A binding site built mostly from loops poses a problem of mixed chemistry. Nonpolar side chains lie among backbone amides and charged groups, so a binder must cover the former while compensating the latter for any water it displaces. Here the site belongs to a type I restriction enzyme HsdR N-terminal domain-containing protein from Bacillota, and the binder is a nanobody. Every structure and binding outcome below is computed rather than measured.

Target sequence: NETGDIIDTLSGISLKDTPEERVRQRFIGILQTDYGYAKANIAREVPVQQGSKILLSTDEAEIRADIVVYANKKACLERDQGNILFVVECKKPTVTEGYTQLVSYINNTSAIGGVWTNGEGMYVYKKRNGGEIGLDEILTLPRY

Starting nanobody: EVQLVESGGGLVQAGGSLRLSCVASGISLENNYVAWYRQPPGNERDWVATIYYDMSNYADSVKGRFTVSRDNAKNTLYLQMNSLEPEDTATYYCWDNANEIWGQGTLVTVSS

Residues are numbered sequentially along each chain, not by an antibody scheme. Each mutant is made from, and compared with, the best design so far, called the template.

## Mutant 1

Changing Y to W at position 33, T to M at 50 and N to Y at 57 is predicted to be highly detrimental to binding. In the template, CDR1 residue Y33 hydrogen bonds to target N83, and CDR2 residue N57 to target K127 and the backbone of S110 and A111. The mutant cannot be placed reliably, perhaps because the larger side chains crowd the interface.

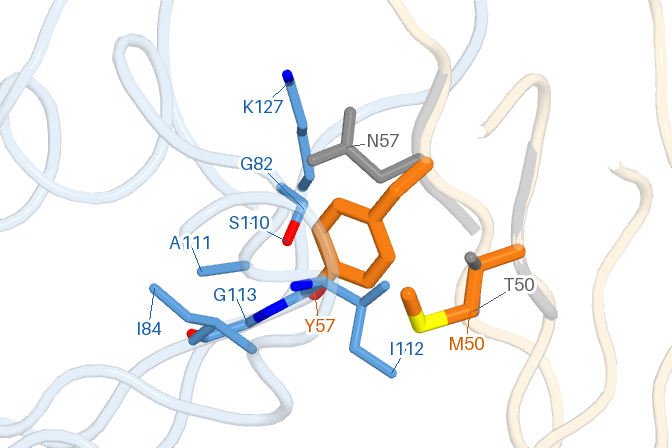
N to Y at 57 and T to M at 50, overlaid on the template's pose (old side chains gray, new orange), with target S110, A111 and K127 in blue. Dashes in these pictures mark polar contacts in a single prediction; a bond that most other predictions lack is treated as absent in the text.

## Mutant 2

With S to T at position 28, L to F at 29 and M to W at 55, the predicted verdict is an impaired binder. The two CDR1 positions have no stable partner, whereas M55 in CDR2 rests against target I112, K126 and P142. A rigid indole may fit there less well than flexible methionine, although the mutant's binding geometry is uncertain.

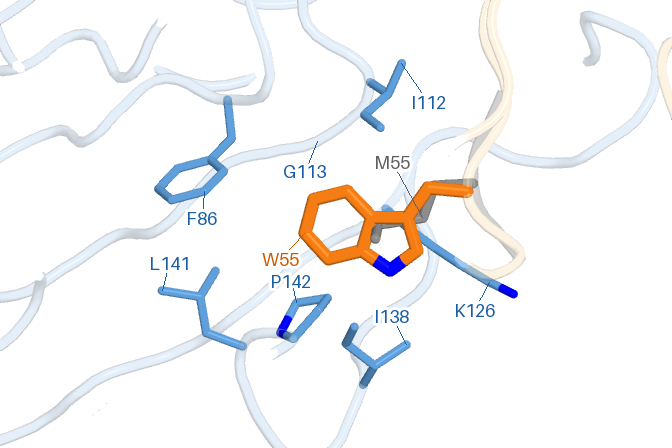
M to W at 55, with target I112, K126 and P142.

## Mutant 3

Introducing Y to L at positions 52 and 53 and M to Y at 55 sharply lowers predicted affinity. In the template's CDR2, Y52 lies against target L85, I112 and P142 and hydrogen bonds to target Y37, while Y53 meets target P142 and the R143 backbone. Leucine retains hydrophobicity but offers neither ring nor hydroxyl, and no dependable complex emerges.

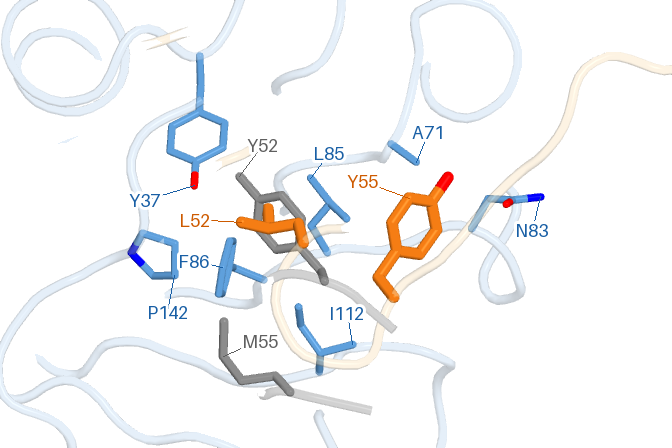
Y to L at 52 and M to Y at 55, with target Y37, L85, I112 and P142.

## Mutant 4

The mutant with Y to G at position 52, D to F at 54 and M to F at 55 is expected to bind far less avidly than the template. Binder D54 only grazes target K126, so deleting the well-engaged ring at 52 seems the likelier cause. Without a trustworthy placement, this remains an inference.

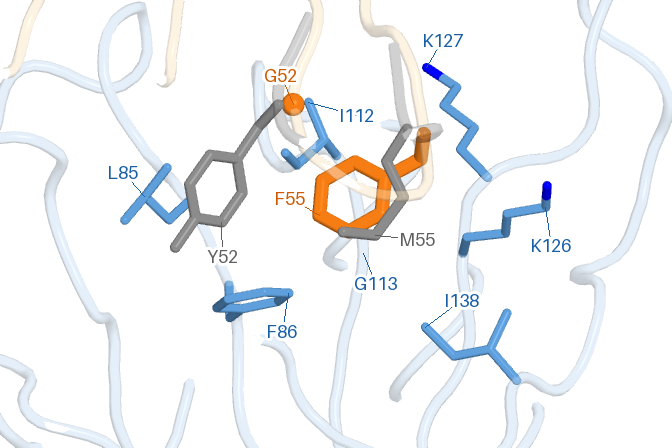
Y to G at 52 and M to F at 55, overlaid on the template's pose, with target L85, I112 and K126.

## Mutant 5

The predicted effect on binding of Y to F at position 33, S to W at 56 and Y to E at 58 is favorable. F33 gives up the hydrogen bond to target N83 but stays against A71 and L85. In CDR2, where serine merely brushes the surface, W56 lies against target N129 and hydrogen bonds to it; E58 finds no stable partner. W56 plausibly contributes, though it is not tested alone. All three mutations enter the template.

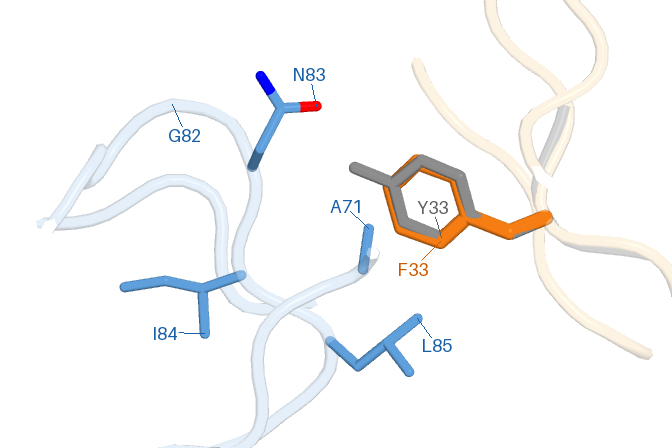
Y to F at 33, with target A71, N83 and L85.

## Mutant 6

Changing Y to K at position 52, Y to L at 53 and D to Q at 54 is predicted to be highly detrimental to binding. Both rings beside target P142 disappear, and the mutant's orientation is unresolved. Lysine would also bring a charge toward target L85 and I112, which cannot repay its desolvation.

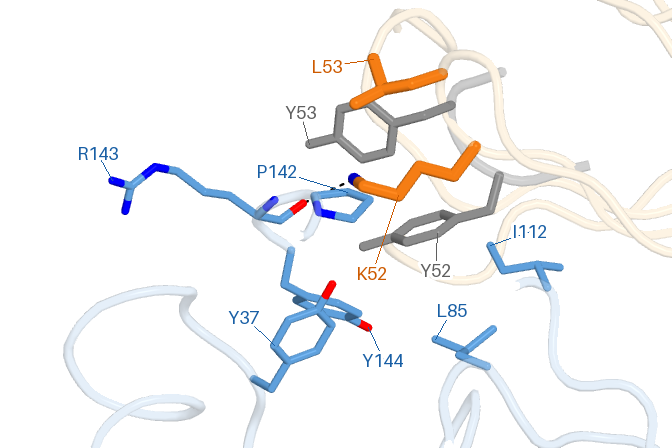
Y to K at 52 and Y to L at 53, with target Y37, L85 and P142.

## Mutant 7

With S to T at position 28 and T to V at 50, the predicted verdict is an improved binder. Position 28 remains unengaged. V50 in CDR2 contacts target S110, as threonine does not, and framework W47 gains contacts with target G82 and T109. Exchanging a hydroxyl for a methyl may let this face settle closer without added bulk. Both mutations are carried forward.

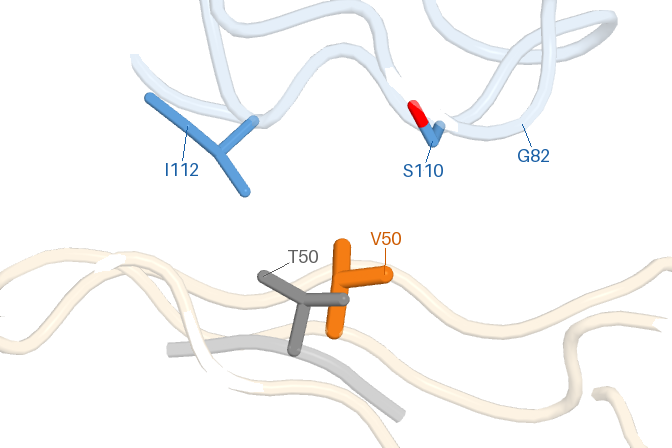
T to V at 50, with target G82, S110 and I112.

## Mutant 8

Introducing A to D at position 98 greatly lowers predicted affinity. Neither residue at this CDR3 position contacts the target consistently. Elsewhere, binder K63 gains a hydrogen bond to the target N107 backbone, while binder Y52 loses its bond to target Y37. The interface may shift, but local contacts do not explain why.

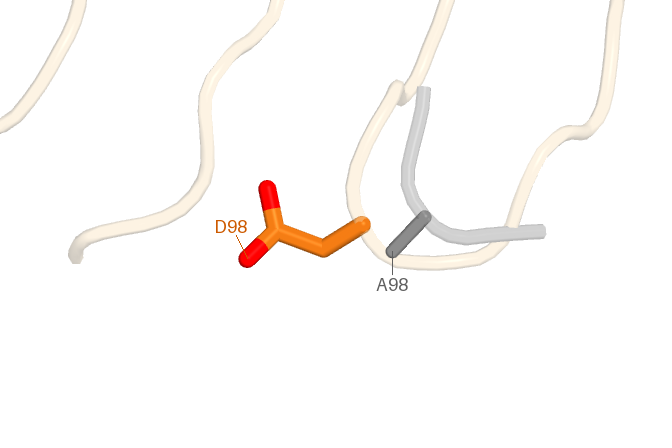
A to D at 98, with no target residue near enough to draw.

## Mutant 9

Changing Y to N at position 53 and N to D at 57 should leave the mutant binding far less avidly, by prediction, than the template. Binder N57 now hydrogen bonds to the backbone of target I106, T109 and A111. Aspartate is similar in shape but cannot donate to backbone carbonyls, and the ring beside target P142 is also lost. Either could explain why no reliable arrangement is found.

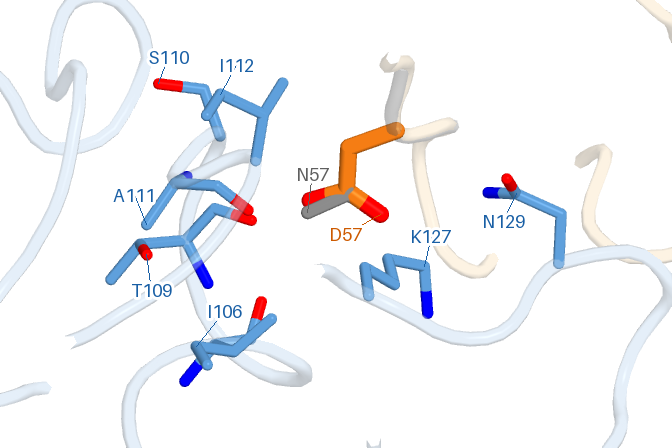
N to D at 57, overlaid on the template's pose, with target I106, T109 and A111.

## Mutant 10

The computed effect on binding of F to Y at position 33, Y to N at 52 and E to G at 58 is strongly detrimental. The complex is poorly defined. Since the starting design accommodates Y33, and binder E58 only skims target K127, N129 and G130, suspicion falls on the small, polar replacement for Y52.

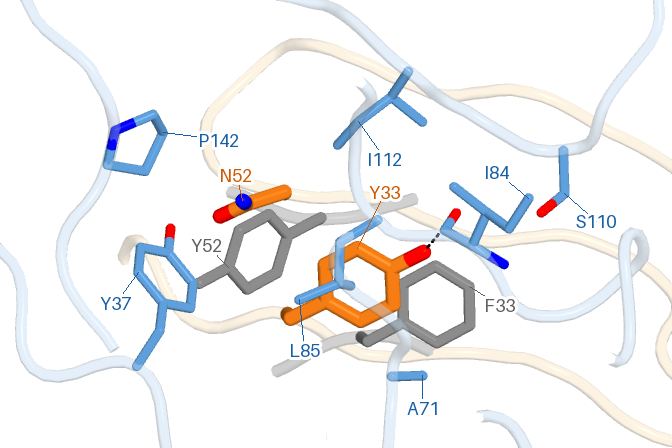
F to Y at 33 and Y to N at 52, with target Y37, A71 and L85.

## Mutant 11

Changing F to R at position 33, V to E at 50 and Y to M at 53 is predicted to be severely detrimental to binding. The template residues together contact target A71, N83, L85, S110, P142 and R143. Burying charges in place of two nonpolar side chains is probably costly, but the mutant's placement is too uncertain to confirm this.

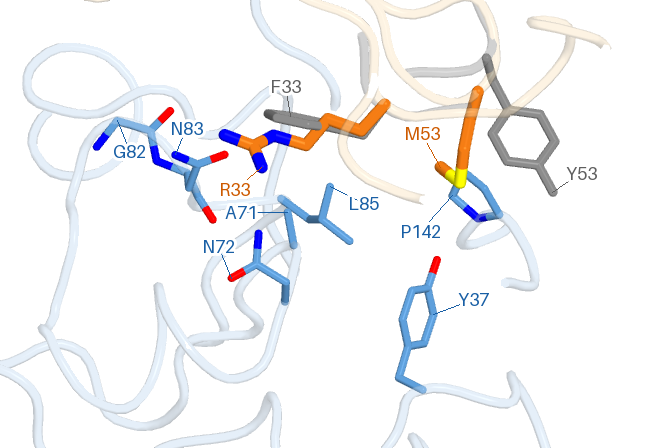
F to R at 33 and Y to M at 53, overlaid on the template's pose, with target A71, L85 and P142.

## Mutant 12

With F to W at position 33 and N to S at 97, the predicted verdict is a greatly impaired binder. W33 keeps the contacts with target A71, N83 and L85. In CDR3, N97 hydrogen bonds to target N72 and the A71 backbone; the shorter serine loses the A71 bond and reaches N72 through its own backbone. That loss, or the bulk of the indole, may be responsible.

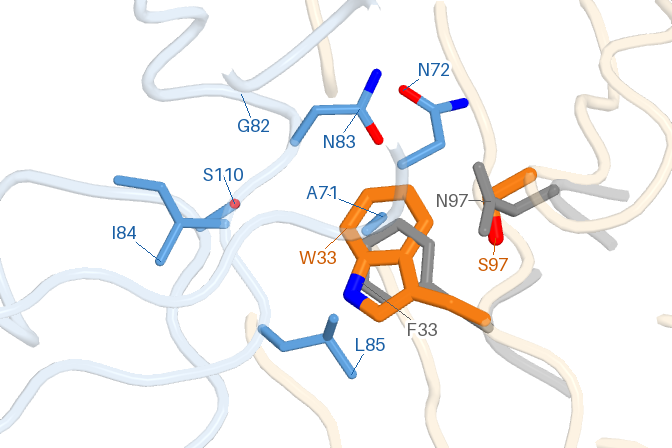
F to W at 33 and N to S at 97, with target A71, N72 and L85.

## Mutant 13

Introducing V to A at position 34 raises predicted affinity. This CDR1 position has no stable target partner before or after, so contacts do not explain the gain. A smaller side chain might adjust how the neighboring F33 is presented. A34 joins the template.

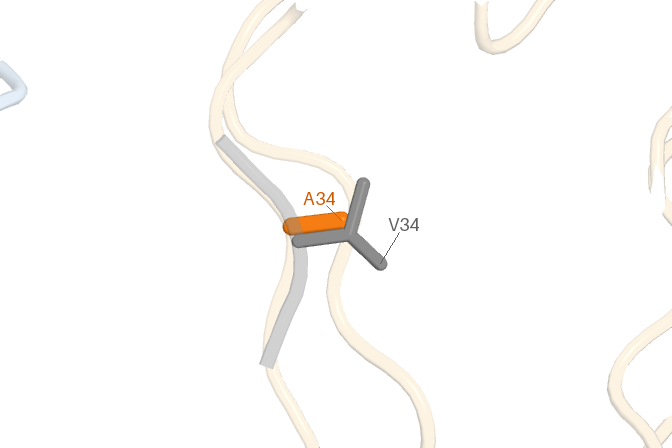
V to A at 34, with no target residue near enough to draw.

## Mutant 14

Within the binder, V to P at position 50, Y to L at 52 and N to L at 57 greatly decrease modelled affinity. Leucines cannot reproduce side-chain hydrogen bonds to target Y37 or the T109 and A111 backbone, and proline may distort the start of CDR2. No convincing binding mode remains to separate these effects.

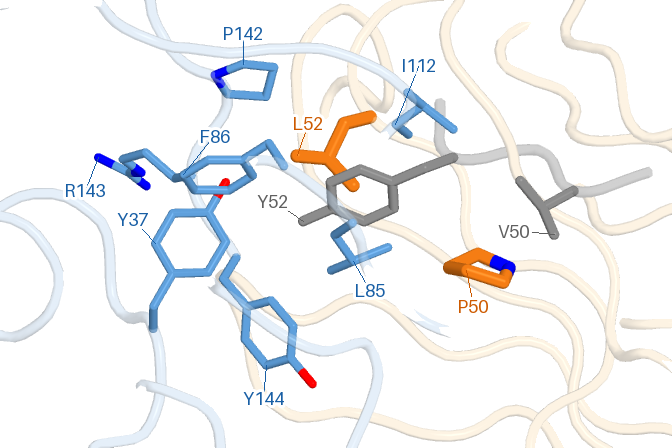
Y to L at 52 and V to P at 50, with target Y37, L85 and I112.

## Mutant 15

The mutant with N to A at position 57 is expected to bind less avidly than the template. Alanine still touches target K127 but loses S110 and the hydrogen bonds to the T109 and A111 backbone. A new bond from binder E58 to the target G130 backbone apparently fails to compensate, suggesting that the amide itself matters.

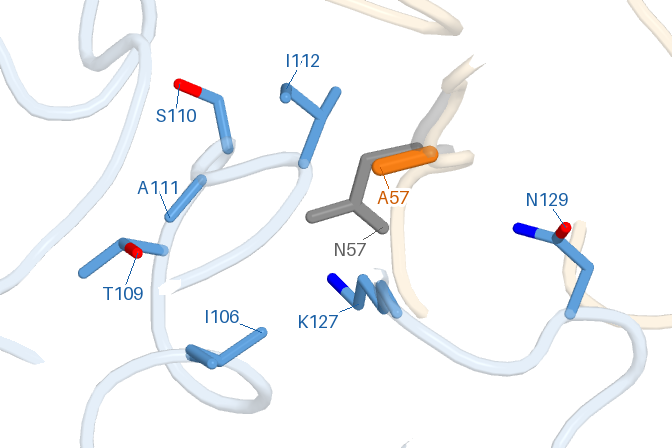
N to A at 57, with target T109, A111 and K127.

## Mutant 16

The predicted effect on binding of F to I at position 33 and Y to F at 52 is strongly detrimental. I33 trades target N83 for Y144. F52 adds contacts with target F86 and Y144 but cannot hydrogen bond to Y37, and binder W47 and V50 lose touch with target T109 and S110, respectively. Wider contact around the ring seems a poor exchange, though isoleucine may share the blame.

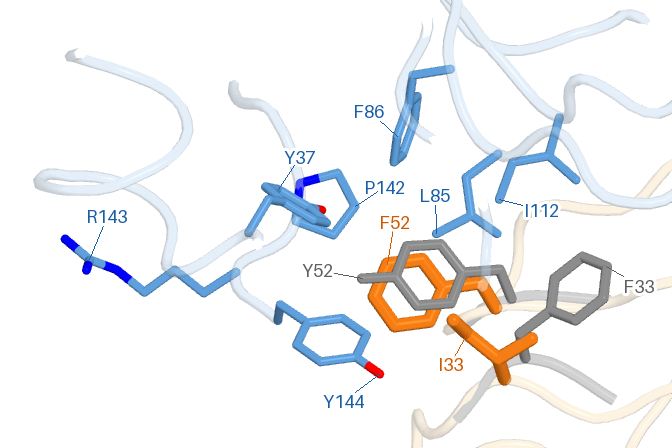
Y to F at 52 and F to I at 33, with target Y37, F86 and Y144.

## Mutant 17

Changing Y to R at position 52 is predicted to be highly detrimental to binding. Arginine hydrogen bonds to the target R143 backbone but abandons Y37, L85, I112 and P142, and binder W56 loses its backbone bond to target N129. This single mutation suggests that a flexible cation cannot replace the ring on so nonpolar a patch.

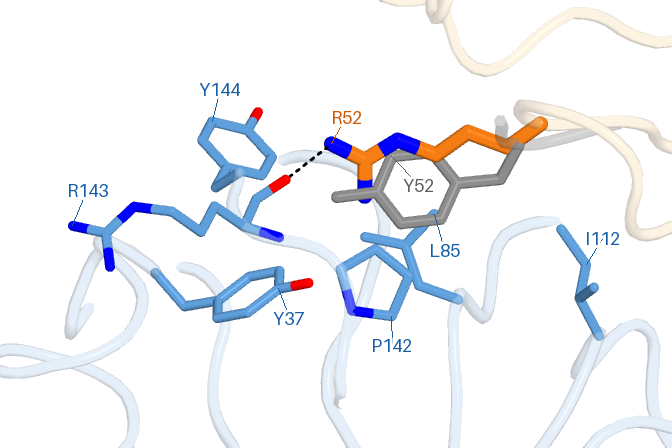
Y to R at 52, with target Y37, P142 and R143.

## Mutant 18

With Y to R at position 53, the predicted verdict is a greatly impaired binder. Arginine preserves the contacts with target P142 and the R143 backbone, yet binder Y52 loses target P142 and its bond to Y37, and binder W56 loses its backbone bond to target N129. Binder Y52 gains target F86 and binder N57 bonds to target K127, apparently to little benefit. Y53 may therefore help position its neighbors.

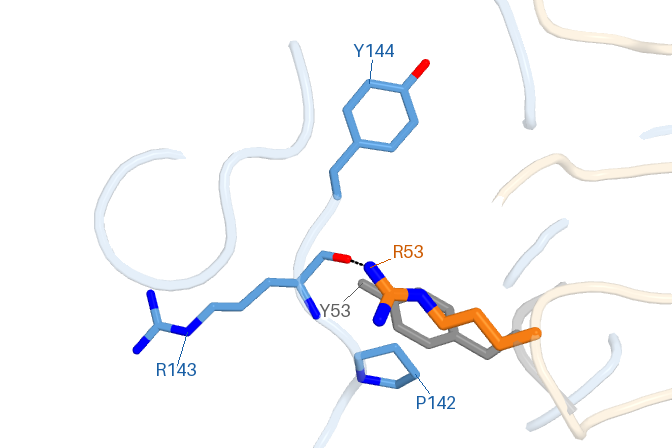
Y to R at 53, with target P142, R143 and Y144.

## The resulting design

The best design is mutant 13, predicted to bind far better than the starting nanobody. It carries S to T at position 28, Y to F at 33, V to A at 34, T to V at 50, S to W at 56 and Y to E at 58.

Final sequence: EVQLVESGGGLVQAGGSLRLSCVASGITLENNFAAWYRQPPGNERDWVAVIYYDMWNEADSVKGRFTVSRDNAKNTLYLQMNSLEPEDTATYYCWDNANEIWGQGTLVTVSS

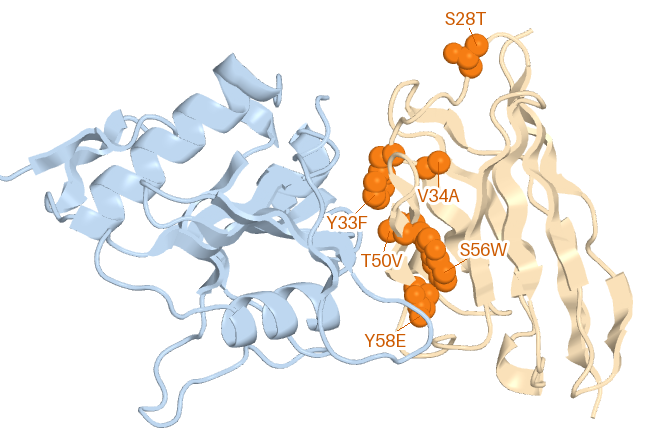
The final complex, with the target pale blue, the binder pale orange and side chains that differ from the start as orange spheres.

The predictions favor an interface centered on CDR2. Tyrosine at binder position 52 both covers target L85, I112 and P142 and hydrogen bonds to target Y37; every mutant lacking that bond fares far worse. Binder Y53 and M55 extend the cover around target P142, while asparagines at 57 and 97 supply neutral amides for the target's backbone. Around this core, the favored design sets F33 against target A71 and L85, V50 and framework W47 against target S110, and W56 against target N129, although their contributions are not isolated. Alanine is preferred to valine at 34.

The predictions argue against arginine at 52 or 53, aspartate at 98 and removal of the amide at 57. Less certainly, since the evidence comes from combined mutations, they disfavor aromatic residues at 55, tryptophan at 33 and charges at 33 or 50. They favor modest refinements around the core that leave its rings and hydrogen bonds in place.